# Redesigning an antibody Fv against a Clostridium botulinum GNAT family acetyltransferase

The target is a GNAT family acetyltransferase from Clostridium botulinum: MTLAETIEFDYINTETKKLFNDFDCGHEGINNFLFQKAEEFDKLGFGVTHLAIDTNKNKIVGFYTLRNSSLLYNLNSNNTIQNFGIRGMPSVEIYMFAVDVHYHSVKYNNKYNTSDFLMLNVISNMDYVTEYSASKFLILNSVEKAINFYIRNKFLPFDKNFMKYINDDKSINIDIPHPMYRKLI

The starting Fv, numbered sequentially along each chain: VH: QVQLQESGPGLVKPSETLSLTCTVSGGIIFFDRLSWIRQPPGKGLEWIGYIKHLGVTLYNPSLKSRVTISVDTAKNQFSLNLNSVTAADTAVYYCARGSPPRGSTKTLKWAMDVWGQGTPVTVSS VL: DIVMTQSPLSLPVTPGEPASMSCRSSQSVLKLLGRTFLDWYLQKPGQSPQLLIYLVSNRASGVSDRFSGSGSGTNFTLKISRVEAEDVGVYYCMQRDLTTITFGPGTKVDIK

Co-folded model of the target and the binder:
Amino acid sequence: MTLAETIEFDYINTETKKLFNDFDCGHEGINNFLFQKAEEFDKLGFGVTHLAIDTNKNKIVGFYTLRNSSLLYNLNSNNTIQNFGIRGMPSVEIYMFAVDVHYHSVKYNNKYNTSDFLMLNVISNMDYVTEYSASKFLILNSVEKAINFYIRNKFLPFDKNFMKYINDDKSINIDIPHPMYRKLI
Amino acid sequence: QVQLQESGPGLVKPSETLSLTCTVSGGIIFFDRLSWIRQPPGKGLEWIGYIKHLGVTLYNPSLKSRVTISVDTAKNQFSLNLNSVTAADTAVYYCARGSPPRGSTKTLKWAMDVWGQGTPVTVSS
Amino acid sequence: DIVMTQSPLSLPVTPGEPASMSCRSSQSVLKLLGRTFLDWYLQKPGQSPQLLIYLVSNRASGVSDRFSGSGSGTNFTLKISRVEAEDVGVYYCMQRDLTTITFGPGTKVDIK
Repeated sequence: MTLAETIEFDYINTETKKLFNDFDCGHEGINNFLFQKAEEFDKLGFGVTHLAIDTNKNKIVGFYTLRNSSLLYNLNSNNTIQNFGIRGMPSVEIYMFAVDVHYHSVKYNNKYNTSDFLMLNVISNMDYVTEYSASKFLILNSVEKAINFYIRNKFLPFDKNFMKYINDDKSINIDIPHPMYRKLI
Repeated sequence: QVQLQESGPGLVKPSETLSLTCTVSGGIIFFDRLSWIRQPPGKGLEWIGYIKHLGVTLYNPSLKSRVTISVDTAKNQFSLNLNSVTAADTAVYYCARGSPPRGSTKTLKWAMDVWGQGTPVTVSS
Repeated sequence: DIVMTQSPLSLPVTPGEPASMSCRSSQSVLKLLGRTFLDWYLQKPGQSPQLLIYLVSNRASGVSDRFSGSGSGTNFTLKISRVEAEDVGVYYCMQRDLTTITFGPGTKVDIK
């Protein structure tokens, strides 16, 4: 069976978490998030983790974690108001996004690599989110080597004059974070 | 609410191709499992096949040589082509969708939770 | 090649009484990550089939708690704790594996 035939998405539960310790995306902080924090994060409502699983090999191919957030837009640069405001533009954050190193060079239908396929799942789920609650942007904080991946998936870097990213977690060390956004609406 | 509706001709001549379309309203279908099922008069249900993400298809082995299922995500539609029909292909044809695990359907694991009304097809000269 | 059988094929029932029917597979039904891929569908007279029970024992949305499913491997059971007139119809079990989906022949439930 091909990987395209056997790859499926699931959530964290008693059975899927048995697969966690085999996962390695090449970033120790992200690996440790999955191993030690992702389940509790999900249970406490801090973020929902989606697992891509090779159901033939029982291996996690990749995962991503989504949470509600805001893109902070500084209106003082564009306003006549004496007192400025920072506006929280309703957003969904890709809090984590990772692919196992053994799946980095895999192609699906000679078209999508694994990370592109995971992103398709993100976008598909955002259609459901936007039906229930206003979600104008999809936002994230990228590592340097992933910037080109996000650009080809229609993300743009923040305009530092007007936009600010909220990063309140210390579980992942990113030397030089690159905040990026994609318009959903 | 997701709703499915079958459409196509109710009468098909022997040896021709049966073509049906299922229109999905109220949802995006890219990650759904999109099935065709038929029921001959007075008989039970027979699964024909499904299509899922990445264009992956699975067909009933007894029909595989004659069946093609395709999807048009821009139109939110999926279709059945059954070649070289005979009187044995006379049935009510249903489309059905299985939802991937998400939100309120987290536990369903693609069980066919939404069905169309069915469209009768007669194969006759 | 999976053959699904159901017993009985016809089940006359009395309202208020319990009812039980069985489903058997010629080989073990697929189990992935702790879940067994066996569902039950109800087709009421003149209607499309509707999902009743999924993954052996889980009731679909809106399904009465009078319905329960159980089983493993090759043998599965659907029970109705107190039959009502609205339960009339044909009950199909269905297995879903990686290569095919197979319905059983159905158990027709009728009021005596």

Every structure here is modelled, and every verdict on binding is predicted from those models rather than measured.

## 1. Heavy Leu54→Phe and Val56→Thr

Heavy Leu54 nestles among target Ala4, Tyr108, Tyr112 and Phe117, with a backbone hydrogen bond to Asn109. Heavy Val56 touches target Ala4 and Glu5.

Taken together, the changes are predicted to disfavor binding strongly. No reliable complex emerges, so the cause is uncertain, but a rigid phenyl ring may crowd the leucine's aromatic niche.

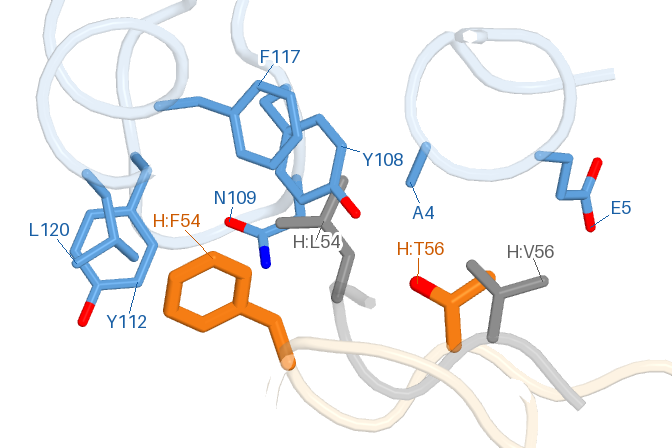
Heavy Leu54→Phe and Val56→Thr (old side chains gray, new orange) beside target Ala4, Glu5, Tyr112 and Phe117 (blue). In every panel, a dashed line is a polar contact in that particular model; the text follows the consensus of the predictions, so the two can differ.

## 2. Heavy Lys52→Asn and Arg102→Tyr

Heavy Lys52 forms a salt bridge with target Glu8 and hydrogen-bonds to the Glu5 backbone. Heavy Arg102 rests against and hydrogen-bonds to target Tyr128.

The prediction classes this mutant as sharply affinity-reducing, with no settled binding mode. Short, neutral asparagine cannot replace the salt bridge, though either change could be responsible.

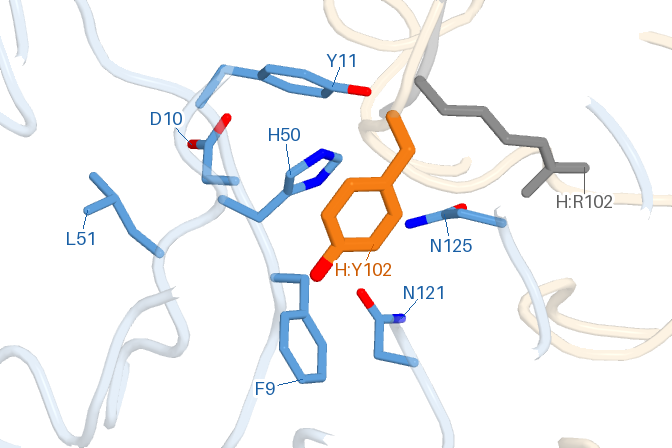
Heavy Arg102→Tyr, overlaid on the earlier pose, near target Phe9, Tyr11 and Asn125.

## 3. Heavy Ile28→Tyr and Lys106→Arg

Heavy Ile28 touches target Asp127 and makes a backbone hydrogen bond to Tyr128. Heavy Lys106 lies against target Tyr11.

This mutant is predicted to stick better than the starting design and becomes the incumbent. Heavy Tyr28 covers target Asp127 and Tyr128, while heavy Arg106 keeps target Tyr11 and adds a salt bridge to Asp42. The broader ring, the new charge pair or both may help.

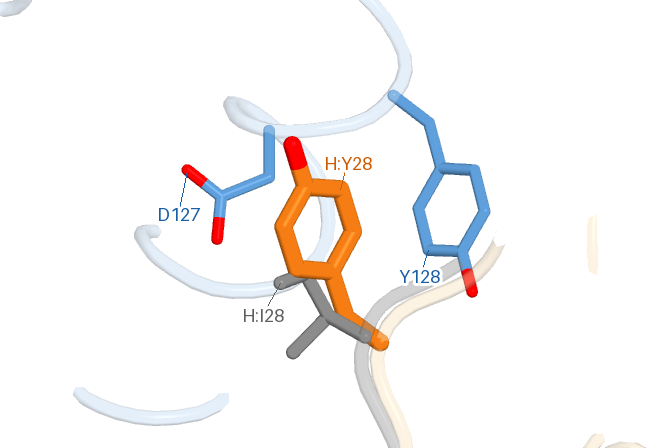
Heavy Ile28→Tyr beside target Asp127 and Tyr128.

## 4. Heavy Tyr28→Phe and Arg102→Asn

Both original residues lean on target Tyr128. Heavy Arg102 also hydrogen-bonds to it, and heavy Tyr28 reaches target Asp127.

For predicted binding, the pair is highly detrimental, and the Fv cannot be placed reliably. Removing a hydroxyl and a long hydrogen-bond donor together may loosen the hold on this target helix.

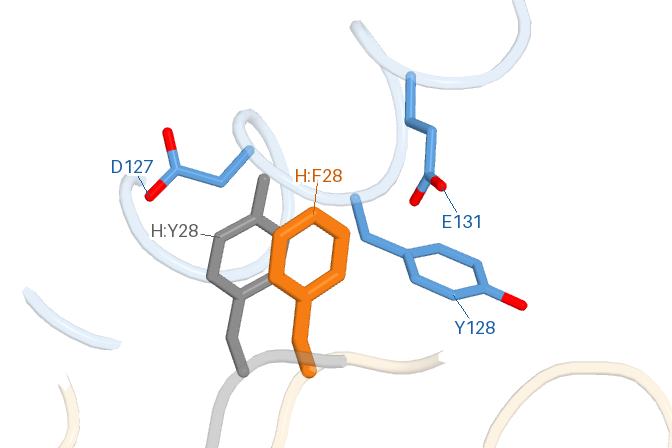
Heavy Tyr28→Phe near target Asp127, Tyr128 and Glu131.

## 5. Heavy Tyr28→Glu and Lys52→Glu

Heavy Tyr28 sits on target Asp127 and Tyr128, and heavy Lys52 engages target Glu5 and Glu8.

In the model, these changes appear to disfavor binding heavily, leaving no trustworthy complex. Repulsion is a likely reason, since each puts a carboxylate beside acidic target residues.

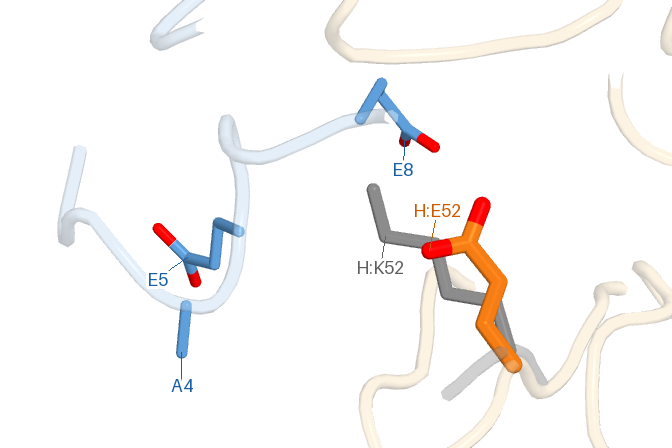
Heavy Lys52→Glu, overlaid on the earlier pose, near target Ala4, Glu5 and Glu8.

## 6. Heavy Leu54→Ile and light Leu98→Phe

Heavy Leu54 occupies the niche lined by target Tyr108, Tyr112 and Phe117. Light Leu98 touches target Met1.

The computed classification is strongly affinity-reducing, without a dependable structure to inspect. Isoleucine branches closer to the backbone than leucine, so this and mutant 1 suggest that the niche is selective about shape. Both, however, carry a second change.

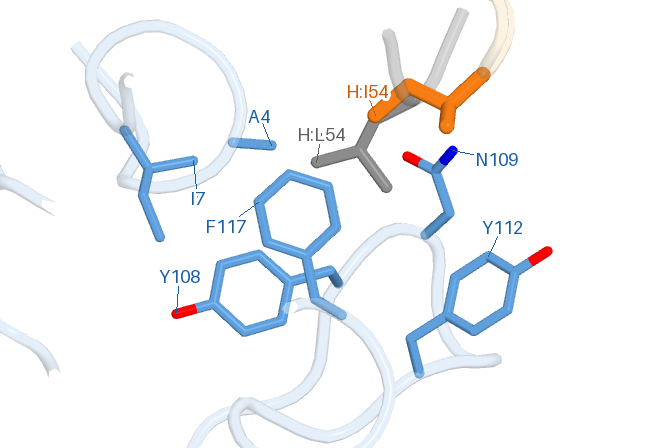
Heavy Leu54→Ile, overlaid on the earlier pose, among target Tyr108, Tyr112 and Phe117.

## 7. Heavy Arg106→Ala and Lys109→Asp

In CDR-H3, heavy Arg106 touches target Tyr11 and pairs with Asp42, while heavy Lys109 pairs with target Asp10.

The Fv bearing both changes is predicted to bind better than the incumbent and replaces it. Heavy Ala106 still touches target Tyr11, but the salt bridges vanish, as do contacts from heavy Pro101, Gly103 and Trp110. Heavy Asp109 has no stable partner. Meanwhile, heavy Thr105 gains hydrogen bonds to target Tyr11 and contact with Asn125. The loop may settle into a position worth more than the lost charge pairs.

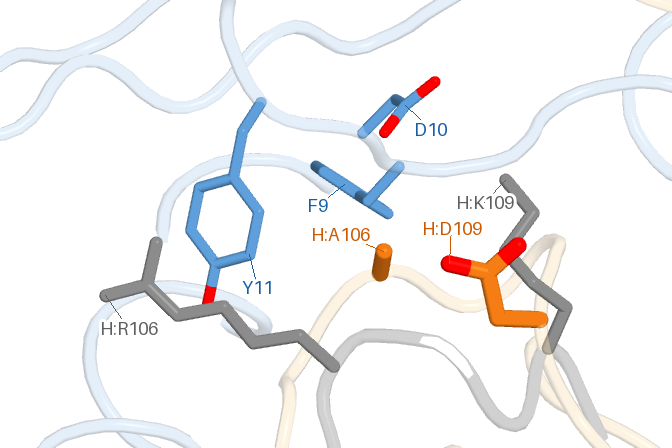
Heavy Arg106→Ala and Lys109→Asp near target Phe9, Asp10 and Tyr11, with the old binder overlaid on the new pose.

## 8. Heavy Arg102→Pro and Thr105→Val

Heavy Arg102 by now makes no lasting target contact. Heavy Thr105 hydrogen-bonds to target Tyr11 and touches Asn125.

For modelled binding, the pair is beneficial, and both changes carry forward. Heavy Val105 keeps the backbone hydrogen bond to target Tyr11 and fits against Asp10, Tyr11 and His50. Heavy Phe30 and Phe31 shift their helix contacts, and heavy Leu54 loses its bond to target Asn109. Heavy Pro102 stays off the target but may stiffen the loop, so valine cannot take sole credit.

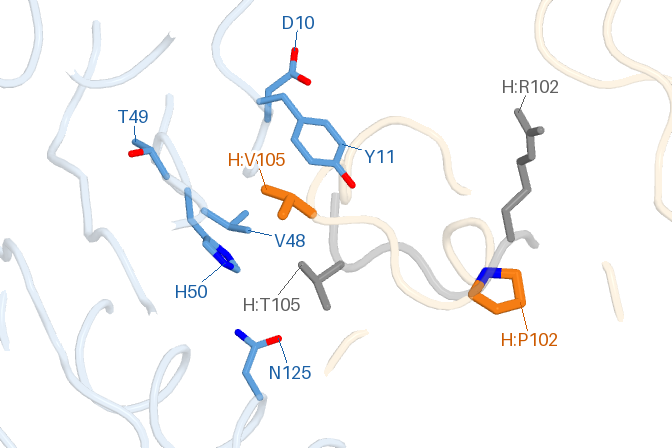
Heavy Thr105→Val and Arg102→Pro with target Asp10, Tyr11, His50 and Asn125.

## 9. Heavy Tyr28→Ile and Val105→Thr

Both changes restore starting residues. Heavy Tyr28 currently contacts target Asp127 and Tyr128, and heavy Val105 contacts target Asp10, Tyr11 and His50.

Together, they appear roughly binding-neutral in the prediction, so the incumbent stays. Heavy Ile28 loses steady contact, while heavy Thr105 trades packing for another hydrogen bond to target Tyr11. Gains elsewhere, including a backbone bond between heavy Leu108 and target Phe9, may offset the losses.

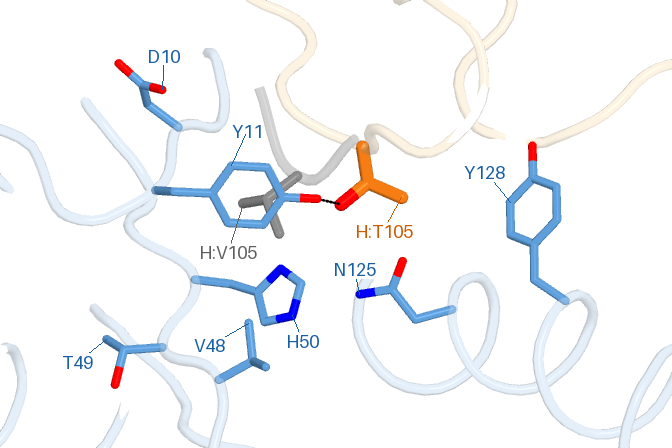
Heavy Val105→Thr near target Asp10, Tyr11 and His50.

## 10. Heavy Lys52→Arg and Leu108→Lys

Heavy Lys52 now hydrogen-bonds to the backbone of target Ala4 and Glu5. Heavy Leu108 lies across target Glu8 and Asp10.

This mutant is predicted to be severely affinity-reducing and finds no convincing orientation. Positive charge near acids is apparently not enough: arginine's bulkier tip may not fit, or lysine may pack less well than leucine against the strand.

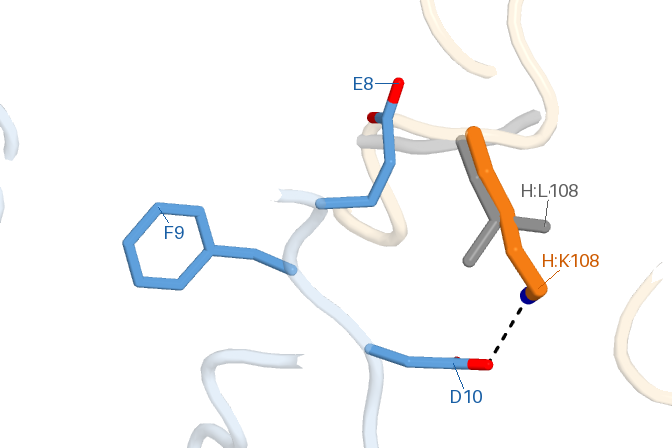
Heavy Leu108→Lys beside target Glu8, Phe9 and Asp10.

## 11. Heavy Val56→Thr, Leu58→Ile, Ser104→Thr and Ala111→Arg

Heavy Val56 touches target Ala4 and Glu5, and heavy Ser104 grazes target Tyr11. Heavy Leu58 and Ala111 make no consistent contact.

This Fv is expected to stick better than the incumbent, and all four changes are kept. Heavy Thr56 preserves valine's contacts, heavy Ile58 reaches target Glu5, and heavy Thr104 settles onto target Tyr11. Heavy Arg111 has no steady partner. Elsewhere, heavy Leu108 gains a backbone bond to target Phe9 and the light chain picks up target Met1 and Leu19, while heavy His53 releases target Tyr108.

Closer packing by the β-branched side chains is plausible, though no change is isolated. Tolerance of heavy Thr56 here also points toward Phe54 as the problem in mutant 1.

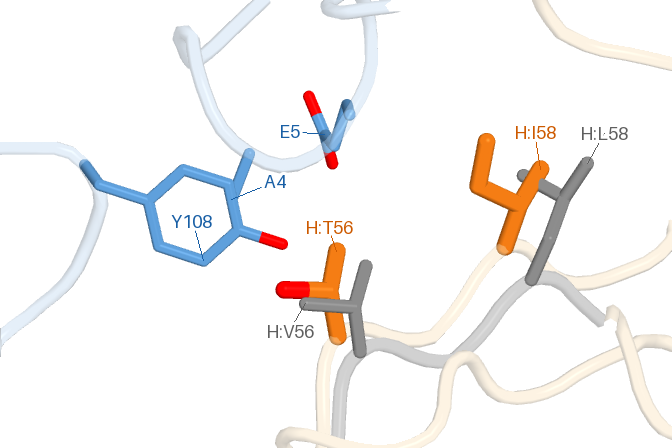
Heavy Val56→Thr and Leu58→Ile near target Ala4, Glu5 and Tyr108.

## 12. Heavy Thr104→Val and light Leu32→Phe

Heavy Thr104 rests on target Tyr11, and light Leu32 on target Thr55.

For predicted binding, the pair is detrimental. Light Phe32 spreads across target Ile53, Thr55 and Asn58, but heavy Val104 only brushes target Tyr11. Heavy Ile58 loses target Glu5, and light Leu98 loses target Asn56. The larger ring may displace other contacts, or the threonine hydroxyl may help position CDR-H3.

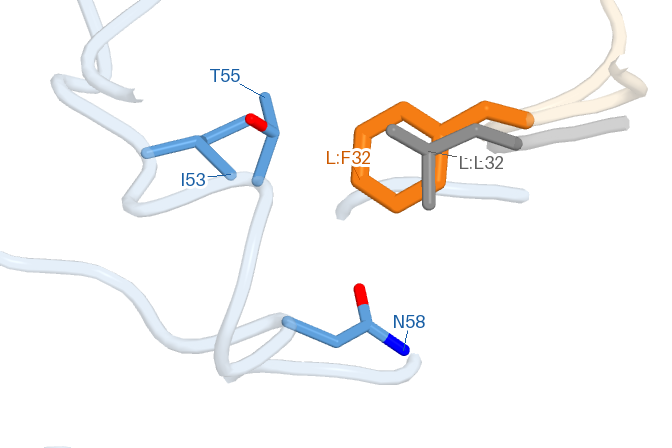
Light Leu32→Phe beside target Ile53, Thr55 and Asn58.

## 13. Light Leu33→Asn and Thr99→Trp

Light Leu33 tucks against target Glu15, Thr16, Leu19 and Ile53. Light Thr99 touches target Met1.

Taken together, the changes strongly disfavor modelled binding. Light Asn33 merely skims the patch, and light Trp99 still reaches only target Met1. Losing hydrophobic cover over target Leu19 and Ile53 is the likelier cause, although tryptophan's bulk could contribute.

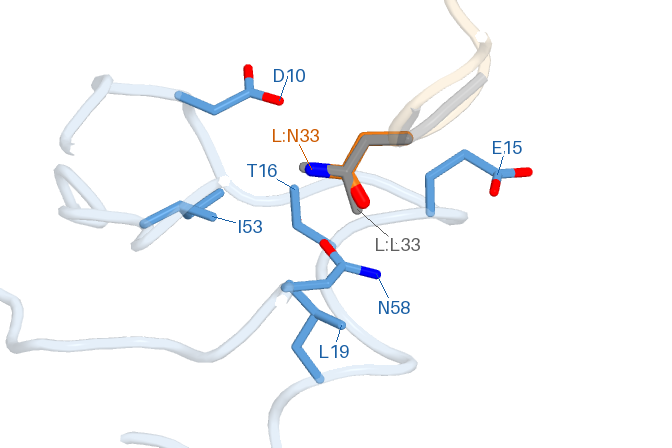
Light Leu33→Asn near target Glu15, Thr16, Leu19 and Ile53.

## 14. Heavy Thr56→Gln, Thr104→Asn and Leu108→Arg, with light Arg35→Asn

Heavy Thr56 touches target Ala4 and Glu5, heavy Thr104 touches target Tyr11, and heavy Leu108 runs along target Glu8 to Asp10. Light Arg35 forms a salt bridge with target Asp10.

The predicted classification is strongly affinity-reducing, with no credible complex. Lost packing and the missing salt bridge could both matter. As in mutant 10, a cation replaces heavy Leu108, which is suggestive but not conclusive.

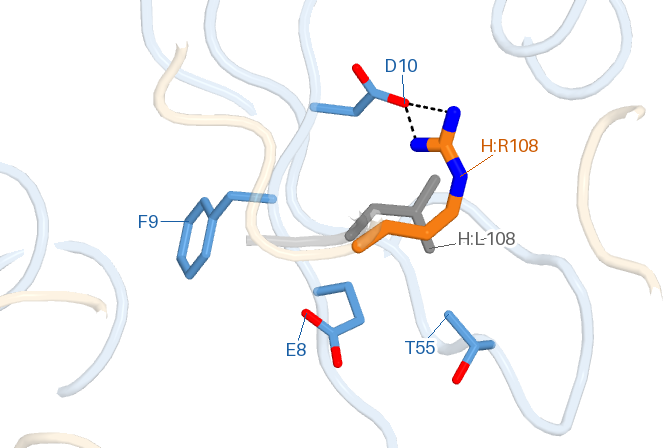
Heavy Leu108→Arg near target Glu8, Phe9, Asp10 and Thr55.

## The final design and what the target wants

Mutant 11 is the overall best, with a confidently modelled interface and far better predicted binding than the start. It carries heavy Ile28→Tyr, Val56→Thr, Leu58→Ile, Arg102→Pro, Ser104→Thr, Thr105→Val, Lys106→Ala, Lys109→Asp and Ala111→Arg, with the light chain unchanged.

Final sequence: VH: QVQLQESGPGLVKPSETLSLTCTVSGGYIFFDRLSWIRQPPGKGLEWIGYIKHLGTTIYNPSLKSRVTISVDTAKNQFSLNLNSVTAADTAVYYCARGSPPPGTVATLDWRMDVWGQGTPVTVSS VL: DIVMTQSPLSLPVTPGEPASMSCRSSQSVLKLLGRTFLDWYLQKPGQSPQLLIYLVSNRASGVSDRFSGSGSGTNFTLKISRVEAEDVGVYYCMQRDLTTITFGPGTKVDIK

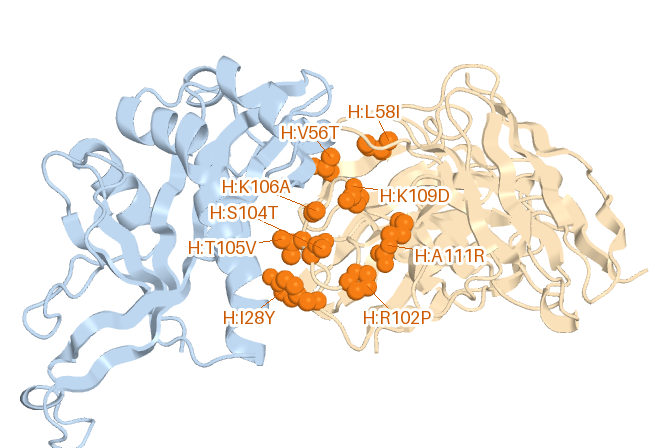
The final complex, with the target pale blue, the binder pale orange and side chains that differ from the start as orange spheres.

The predictions favor aromatics at heavy 28, 30 and 31 along the target helix from Leu120 to Tyr128, although isoleucine can serve at 28 and the other two go untested. They favor heavy Lys52, alongside Arg33, facing target Glu8, and heavy Leu54 against target Tyr112 and Phe117.

Along target Glu8 to Tyr11, they favor compact side chains at heavy 104 to 106, with heavy Thr107 and Leu108 making backbone bonds to target Phe9. Salt bridges from heavy 106 and 109 appear dispensable. The favored light chain keeps hydrophobic Leu33 on target Leu19 and Ile53, and Arg35 opposite target Asp10.

Because every mutant combines changes, the warnings are tentative. The predictions argue against acids at heavy 28 and 52, replacing heavy Lys52 or Leu54 even conservatively, cations at heavy 108, and a polar residue at light 33.